Mutating a minibinder against an antitoxin from Actinomycetes

The target was an antitoxin from Actinomycetes, or possibly one domain of it.

Target sequence: MTSMSASEARASLYPLIEQVNDDAVAIHITSRKGNAVLISEDEYNSLRETLYLMRSPANAARLAQGIAQLESGDVMEIDMERLAKELE

Starting binder sequence: MIIKLAKGVSEETVETFSKLVMGILKDEKSAEELAALAEELLELSKKDPNAMPIVVVAMHVARLAKEGNIEKAKKEIKRFKENGGIPPPFVPPQ

Structure prediction before any mutation:
């Protein structure tokens, strides 16, 4: 994660806003008063939507199961273009 | 584009997801059509528990398309592929 001082971030604010939106990255900002993270509004909204979905215990359990399968390699590989063409 | 999905995801869910993915990548579906596909995936997930990672990314990219950010939606699909089918909020920190 890219890190910079608050003074550096202030000096480059508009390019930083463009960067977090273009690249979906987070910027770590340090200061004597505490640290902050700059992320795009879209990344923030994505996190909020995911948390809202997980308010359902059933959804949370299903998500945890799917993530565990993906991390353990219990997967299937799908050619999206080939399958979509077959459905046309 | 080859994407990893959790084993056991139903054929119907895979087919619906492929329509959404290719609709975005080829820029061939309206935001309304993409939103409808995302809602269909959410509904399918009620009887297809392994599909939940797909629902997370589908809702995210459909929202981006609705906001006029189709190029960002394409980037998010590529990111999902590169992360081995794990939605970005659940990718381990770098």
């Amino acid at each position: 994660m890219t890190s910079m001082s608050a003074s550096e971030a202030r000096a480059s604010l508009y390019p930083l806003i463009e960067q977090v939106n273009d690249d979906a990255v987070a910027i770590h900002i340090t200061s004597r008063k505490g640290n902050a993270v700059l992320i795009s509004e879209d990344e923030y909204n994505s996190l909020r939507e995911t948390l809202y979905l997980m308010r359902s215990p059933a959804n949370a359990a299903r998500l945890a199961q799917g993530i565990a399968q993906l991390e353990s390699g219990d997967v299937m590989e799908i050619d999206m273009e080939r399958l979509a063409k077959e459905l046309e | 584009m080859i994407i990893k999905l959790a084993k056991g995801v139903s054929e119907e869910t895979v087919e619906t997801f492929s329509k959404l993915v290719m609709g975005i990548l080829k820029d061939e579906k309206s935001a309304e059509e993409l939103a409808a596909l995302a809602e269909e995936l959410l509904e399918l997930s009620k009887k297809d528990p392994n599909a939940m990672p797909i629902v997370v990314v589908a809702m995210h990219v459909a929202r981006l398309a609705k906001e006029g950010n189709i190029e960002k939606a394409k980037k998010e699909i590529k990111r999902f592929k590169e992360n081995g089918g794990i939605p970005p909020p659940f990718v381990p920190p770098q």

Every structure and binding outcome described here was computed rather than measured.

1. The first step changed the binder from A to V at position 6 and S to V at position 18. A6, on the opening strand, had touched target Q69, and S18, on the first helix, target M80 and L83. Predicted binding was stronger, and both mutations were kept. V6 additionally reached target G66 and L70, and V18 reached target A84 and L87. Valine probably covered these largely nonpolar patches better, though neither mutation was tested alone.

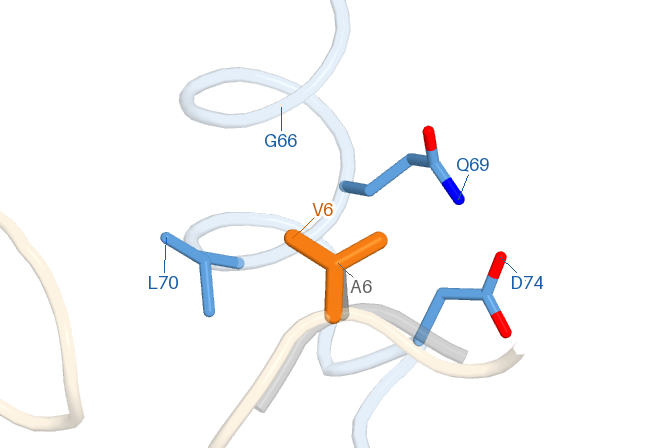
A to V at position 6, with the old side chain gray, the new one orange, and target G66, Q69, L70 and D74 blue. In every panel, a dashed line is a polar contact in that particular model; only those that persist from model to model count as bonds in the text.

2. Next came M to E at position 22, K to E at 72, K to T at 75 and I to V at 86. On the target, the methionine had touched M80, E81 and A84, the first lysine N21 and D42, the second D22 faintly, and the isoleucine L70. Predicted binding was far weaker, and the variant was dropped. It could not be placed reliably, perhaps because the new glutamates were repelled by target E81 and D42.

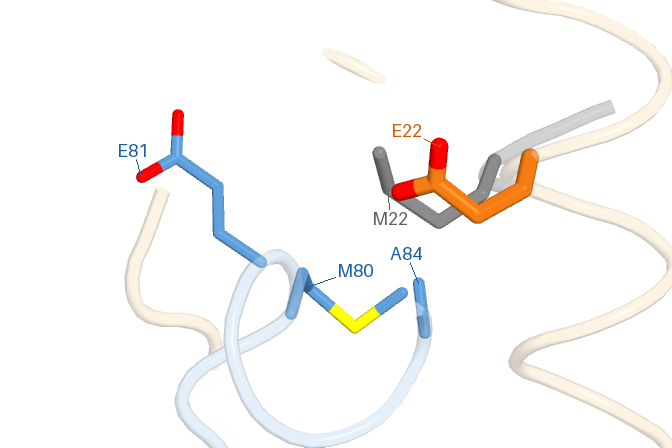
M to E at position 22, beside target M80, E81 and A84.

3. This step combined V to M at position 14, R to P at 63, G to K at 84 and I to T at 86. Binder V14 had touched target I78, R63 had formed salt bridges with target D42 and E49, and G84 and I86 lay by target L70. Far inferior by the score, the variant was discarded. M14 added target L83, but P63 lost both bridges and T86 kept only faint contact. Proline may also have disturbed the binder's third helix.

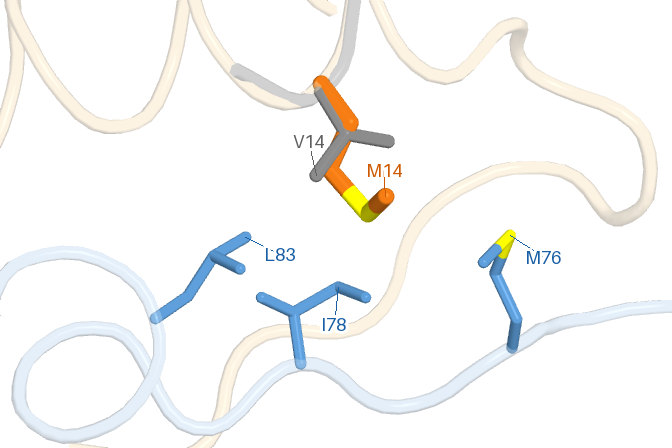
V to M at position 14, with target M76, I78 and L83.

4. The mutations were P to V at position 53, which had rested on target L63, G66 and L70, and K to R at 72, which had met target N21 and D42. Predicted binding was essentially unchanged, and neither was adopted. V53 lost target L63, while R72 kept the hydrogen bond to target N21 but left D42. Preserving nonpolar character and positive charge, respectively, may have made the pair tolerable.

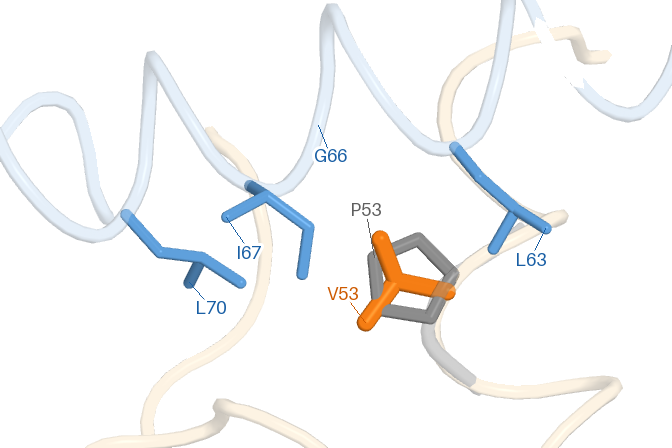
P to V at position 53, near target L63, G66, I67 and L70.

5. K to G at position 7 accompanied R to K at 63. Binder K7 had lain against target D74 and V75, and R63 had bridged target D42 and E49. The pair was expected to reduce affinity greatly and was rejected. No dependable bound arrangement emerged. Glycine may have loosened the loop after the strand, or lysine may have failed to span the acids as arginine's broad tip did.

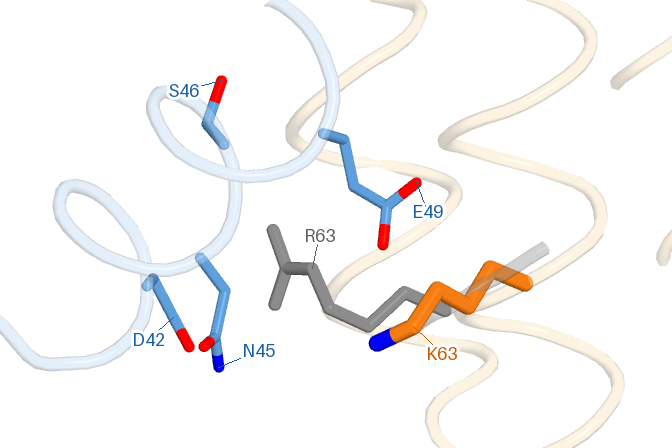
R to K at position 63, with target D42, N45, S46 and E49.

6. Two binder loops changed, by N to K at position 69 and P to V at 89. N69 had lacked a consistent partner, and P89 had touched target L47 and T50. The variant was superior by the score and became the best design so far. K69 formed a salt bridge with target D42, V89 added target S46, and binder H60 shifted its hydrogen bonding from target D42 to T50 and the S46 backbone. Charge pairing and closer packing could both have contributed.

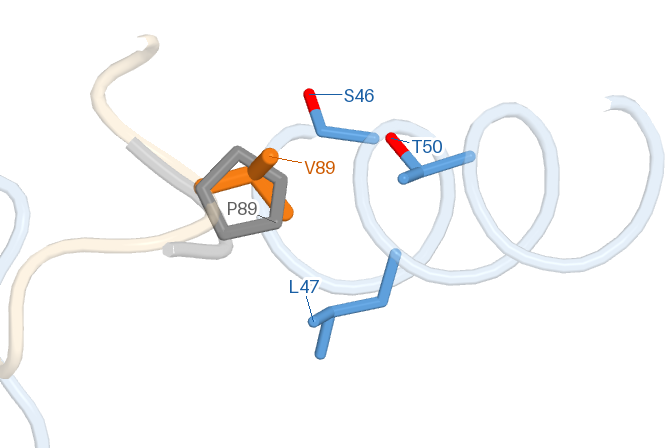
P to V at position 89, beside target S46, L47 and T50.

7. This step made I to H at position 2, H to I at 60, R to N at 63 and K to R at 69. On the target, the isoleucine had touched E77 and D79, the histidine S46, E49 and T50, the arginine D42, N45, S46 and E49, and the lysine D42. Predicted binding was much weaker, so nothing was kept. Binder H2 and R69 retained their partners, but I60 made no hydrogen bonds and N63 no salt bridges. Loss of this polar network was a likely cause.

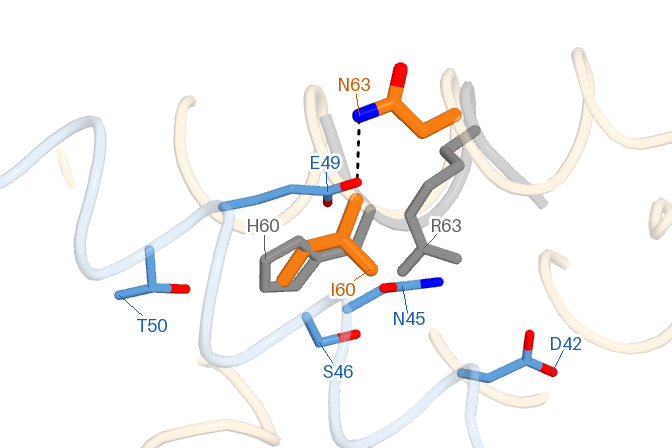
R to N at position 63 and H to I at 60, with target D42, N45, S46, E49 and T50.

8. The binder's strand received I to L at position 3 and V to P at 6. I3 had paired its backbone with target I78 and touched M80, and V6 had covered target G66, Q69 and L70. Expected affinity stayed about level, and the best design so far stood. Both new residues kept those contacts, and gains and losses elsewhere may have balanced.

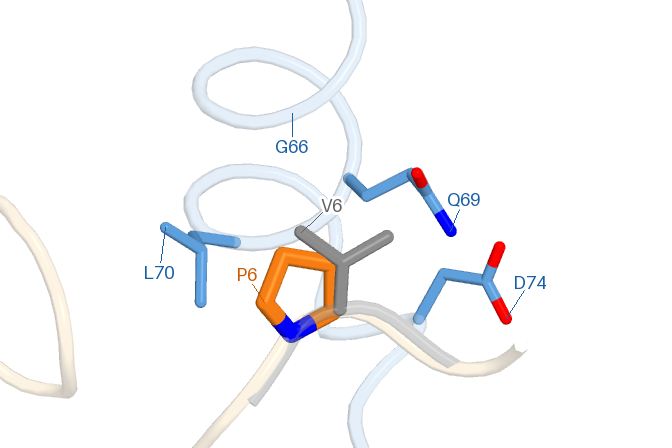
V to P at position 6, near target G66, Q69, L70 and D74.

9. I to F at position 3 came with V to H at 18, N to S at 50 and K to N at 69. Binder I3 and V18 had shared target M80, N50 had grazed target Q69, and K69 had paired with target D42. The variant was inferior by the score and was set aside. F3 and H18 kept their partners, and H18 even hydrogen-bonded to the target's M80 backbone, but N69 lost the salt bridge. That loss, or a polar ring in a nonpolar patch, may have been responsible.

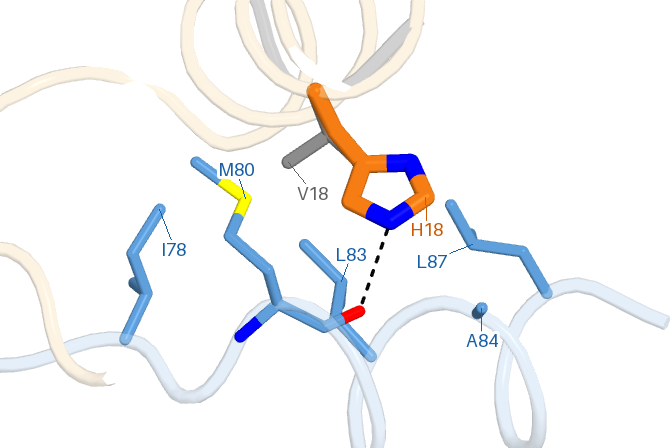
V to H at position 18, among target I78, M80, L83, A84 and L87.

10. The next mutations were I to L at position 3, L to K at 42, K to E at 46 and N to K at 50. I3 had met target I78 and M80, while the others had only brushed target L53, R62 and Q69, respectively. Together they were expected to enhance affinity, and all were carried forward. L3 kept the same contacts, K42 had no lasting partner, E46 and K50 stayed peripheral, and binder M59 gained target E49. A glutamate near target R62 might have been electrostatically helpful, but the contacts did not clearly explain the gain.

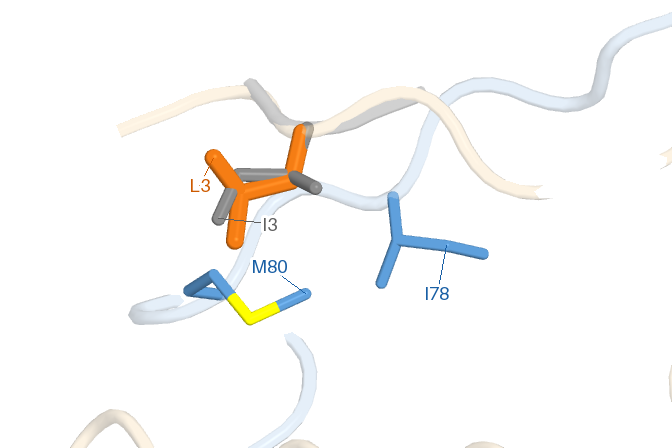
I to L at position 3, beside target I78 and M80.

11. This step joined L to I at position 5, V to F at 18, R to L at 63 and Q to I at 94. On the target, the leucine had touched M76 and I78, the valine M80, L83, A84 and L87, the arginine chiefly D42 and E49, and the glutamine, faintly, M1, V25 and A26. Predicted binding was far weaker, and the set was dropped. Binder I5 and F18 kept their partners and I94 remained marginal, whereas L63 only grazed target E49. The missing salt bridges seemed the likeliest explanation.

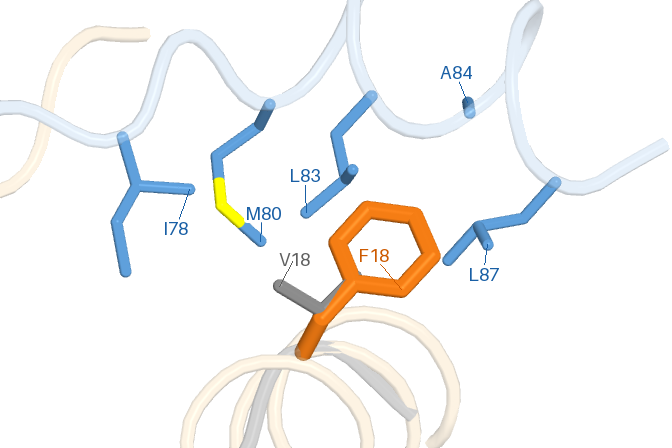
V to F at position 18, with target I78, M80, L83, A84 and L87.

12. M to G at position 52 was paired with V to P at 89. Binder M52 had nestled among target L53, N59, R62 and L63, and V89 against target S46, L47 and T50. By the score the result was greatly inferior, and it was not retained. G52 scarcely reached target L63, P89 lost target S46, and binder R63 lost its bridge to target D42. Glycine probably left a cavity and destabilized the helix, though the proline may have shared the blame.

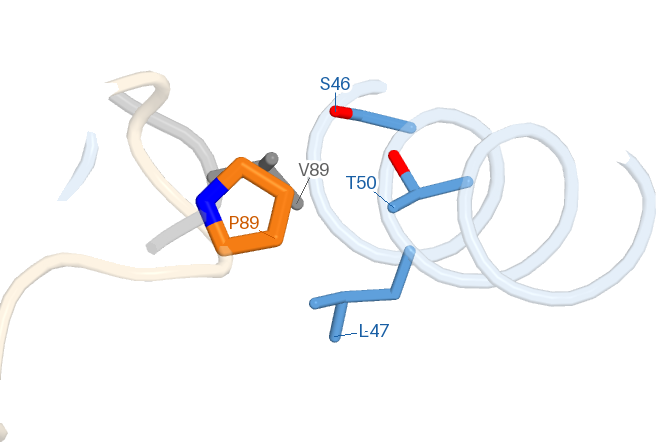
V to P at position 89, near target S46, L47 and T50.

13. L to W at position 3 and V to F at 18 altered two binder residues that had both rested on target M80. Predicted binding was weaker, and neither mutation was kept. W3 gained no partners, and F18 this time lost target A84 and L87. The strand also shed contacts, suggesting that the aromatic rings crowded this region.

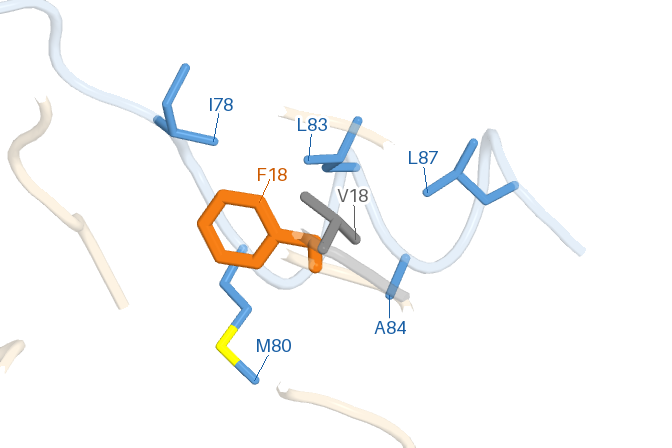
V to F at position 18, among target I78, M80, L83, A84 and L87.

14. The binder was changed from L to W at position 5, which had touched target M76 and I78, and Q to Y at 94, which had skimmed target M1, V25 and A26. The pair was expected to reduce affinity and was rejected. W5 added target M80 and Y94 settled against target M1, but binder V14, K19 and I86 lost target I78, L87 and E71, respectively. The added bulk may have displaced existing contacts.

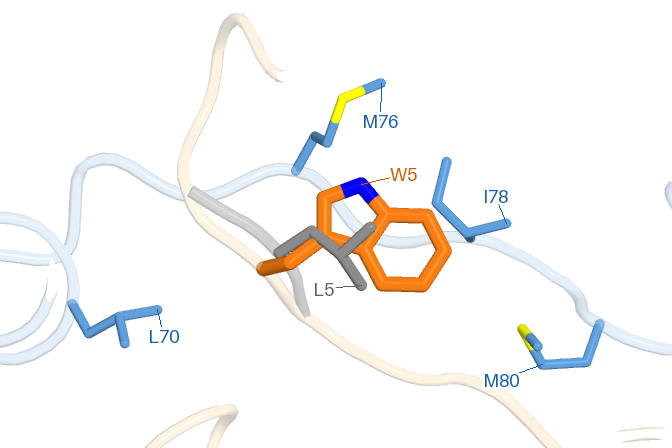
L to W at position 5, with target L70, M76, I78 and M80.

15. K to Y at position 72 came with Q to W at 94. Binder K72 had hydrogen-bonded to target N21 and formed a salt bridge with D42, while Q94 had lain loosely by target M1, V25 and A26. The variant proved inferior by the score and was dropped. W94 rested on target M1 and A26, but Y72 merely touched target D42. Losing the lysine's polar bonds probably outweighed any gain at the tail.

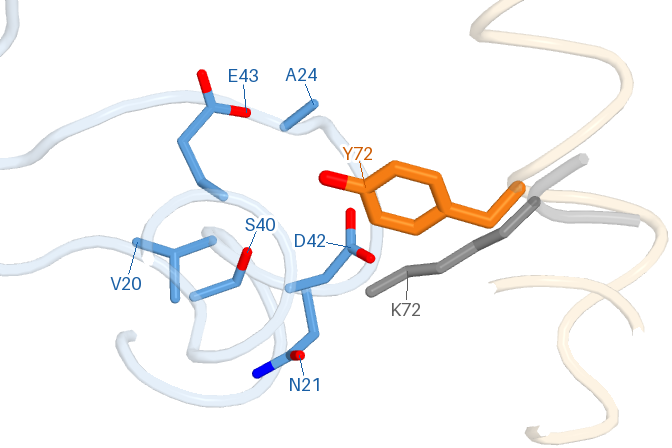
K to Y at position 72, near target V20, N21, A24, S40, D42 and E43.

16. This step made L to I at position 3, V to P at 6, M to L at 52 and M to K at 59. On the target, these positions had met, in order, I78 and M80; G66, Q69 and L70; L53, N59, R62 and L63; and E49. Predicted binding was weaker, leaving the best design so far in place. The first three kept their partners, but K59 made no lasting contact despite the nearby acid. Binder P53 and V56 also lost contacts, so the third helix may have fitted less closely.

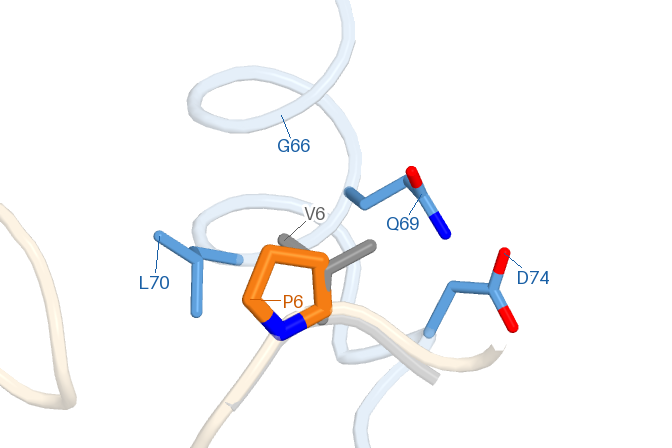
V to P at position 6, beside target G66, Q69, L70 and D74.

17. The binder's tail received V to P at position 89 and P to K at 93. V89 had touched target S46, L47 and T50, and P93 target V25, A26 and E43. These mutations were expected to reduce affinity sharply and were discarded. The modelled complex was too uncertain to yield contacts. Moving a rigid proline may have reshaped the tail.

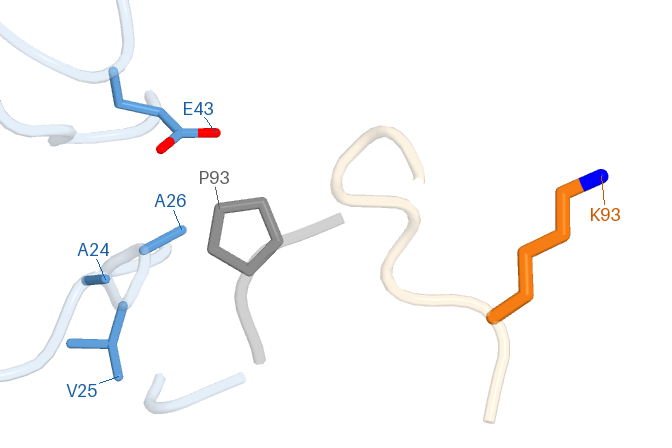
P to K at position 93, laid onto the earlier design's pose, with target A24, V25, A26 and E43.

18. V to L at positions 18 and 21 accompanied I to V at 86 and F to M at 90. Both valines had touched target M80, I86 target L70 and E71, and F90 target T50, M54, L63 and I67. Predicted binding was much weaker, and none was adopted. L18 traded target A84 and L87 for I78, L21 kept target M80, V86 lost target E71, and M90 lost target T50 and M54. All remained nonpolar, so shape presumably mattered.

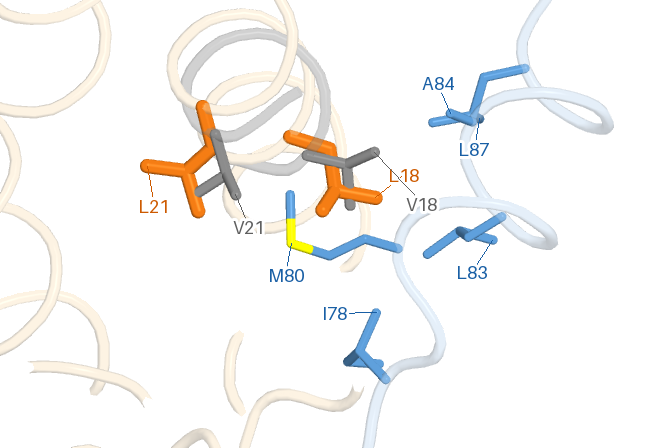
V to L at positions 18 and 21, with target I78, M80, L83, A84 and L87.

19. L to A at position 5 was combined with V to L at 14, P to L at 49 and E to D at 76. Binder L5 had touched target M76 and I78, V14 target I78, P49 target R62, and E76 nothing consistently. The variant was far inferior by the score and was rejected. A5 kept its backbone hydrogen bond but lost its side-chain packing, L14 added target M76, and the other two had unchanged contacts. The gap left at position 5 was a plausible cause.

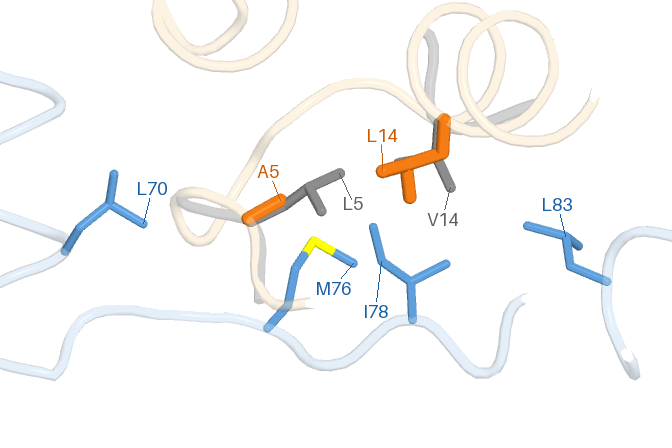
L to A at position 5 and V to L at 14, near target L70, M76, I78 and L83.

The best design overall came from step 10 and carried the mutations of steps 1, 6 and 10. Its interface was modelled with confidence, and its predicted binding was far stronger than that of the starting design.

Final binder sequence: MILKLVKGVSEETVETFVKLVMGILKDEKSAEELAALAEELKELSEKDPKAMPIVVVAMHVARLAKEGKIEKAKKEIKRFKENGGIPPVFVPPQ

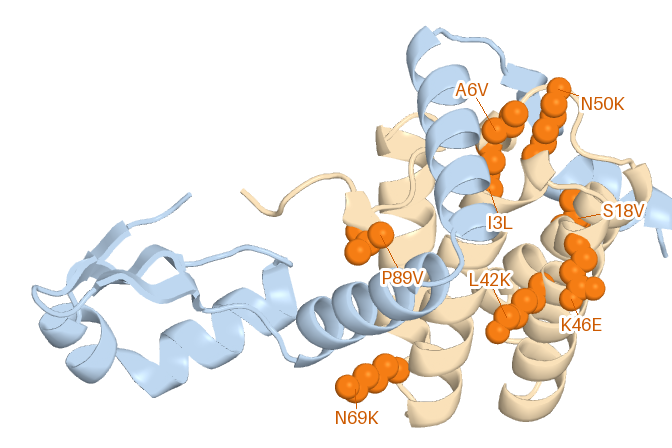
The whole final complex, with the target pale blue, the binder pale orange and the side chains that differ from the start as orange spheres.

The predictions favored a binder whose opening residues paired their backbone with the target from D74 to M80. Moderate nonpolar side chains, binder L3, L5, V14, V18, V21 and M22, covered target M76, I78, M80 and the following helix, while binder V6 reached target L70. Binder M52, P53, V56, I86, V89 and F90 fitted the largely nonpolar surface from target L47 to L70, and binder P93 rested by target V25 and A26. Around the target's acidic D42 and E49, the predictions favored positive charge from binder R63, K69 and K72, with binder H60 hydrogen-bonding nearby.

They disfavored variants that replaced binder R63, even with lysine, removed the charge at 69 or 72, shrank L5 or M52, put aromatic rings at 3 or 5, enlarged V18, or replaced F90 or P93. Because mutations always came in groups, each preference at a single position remained an inference.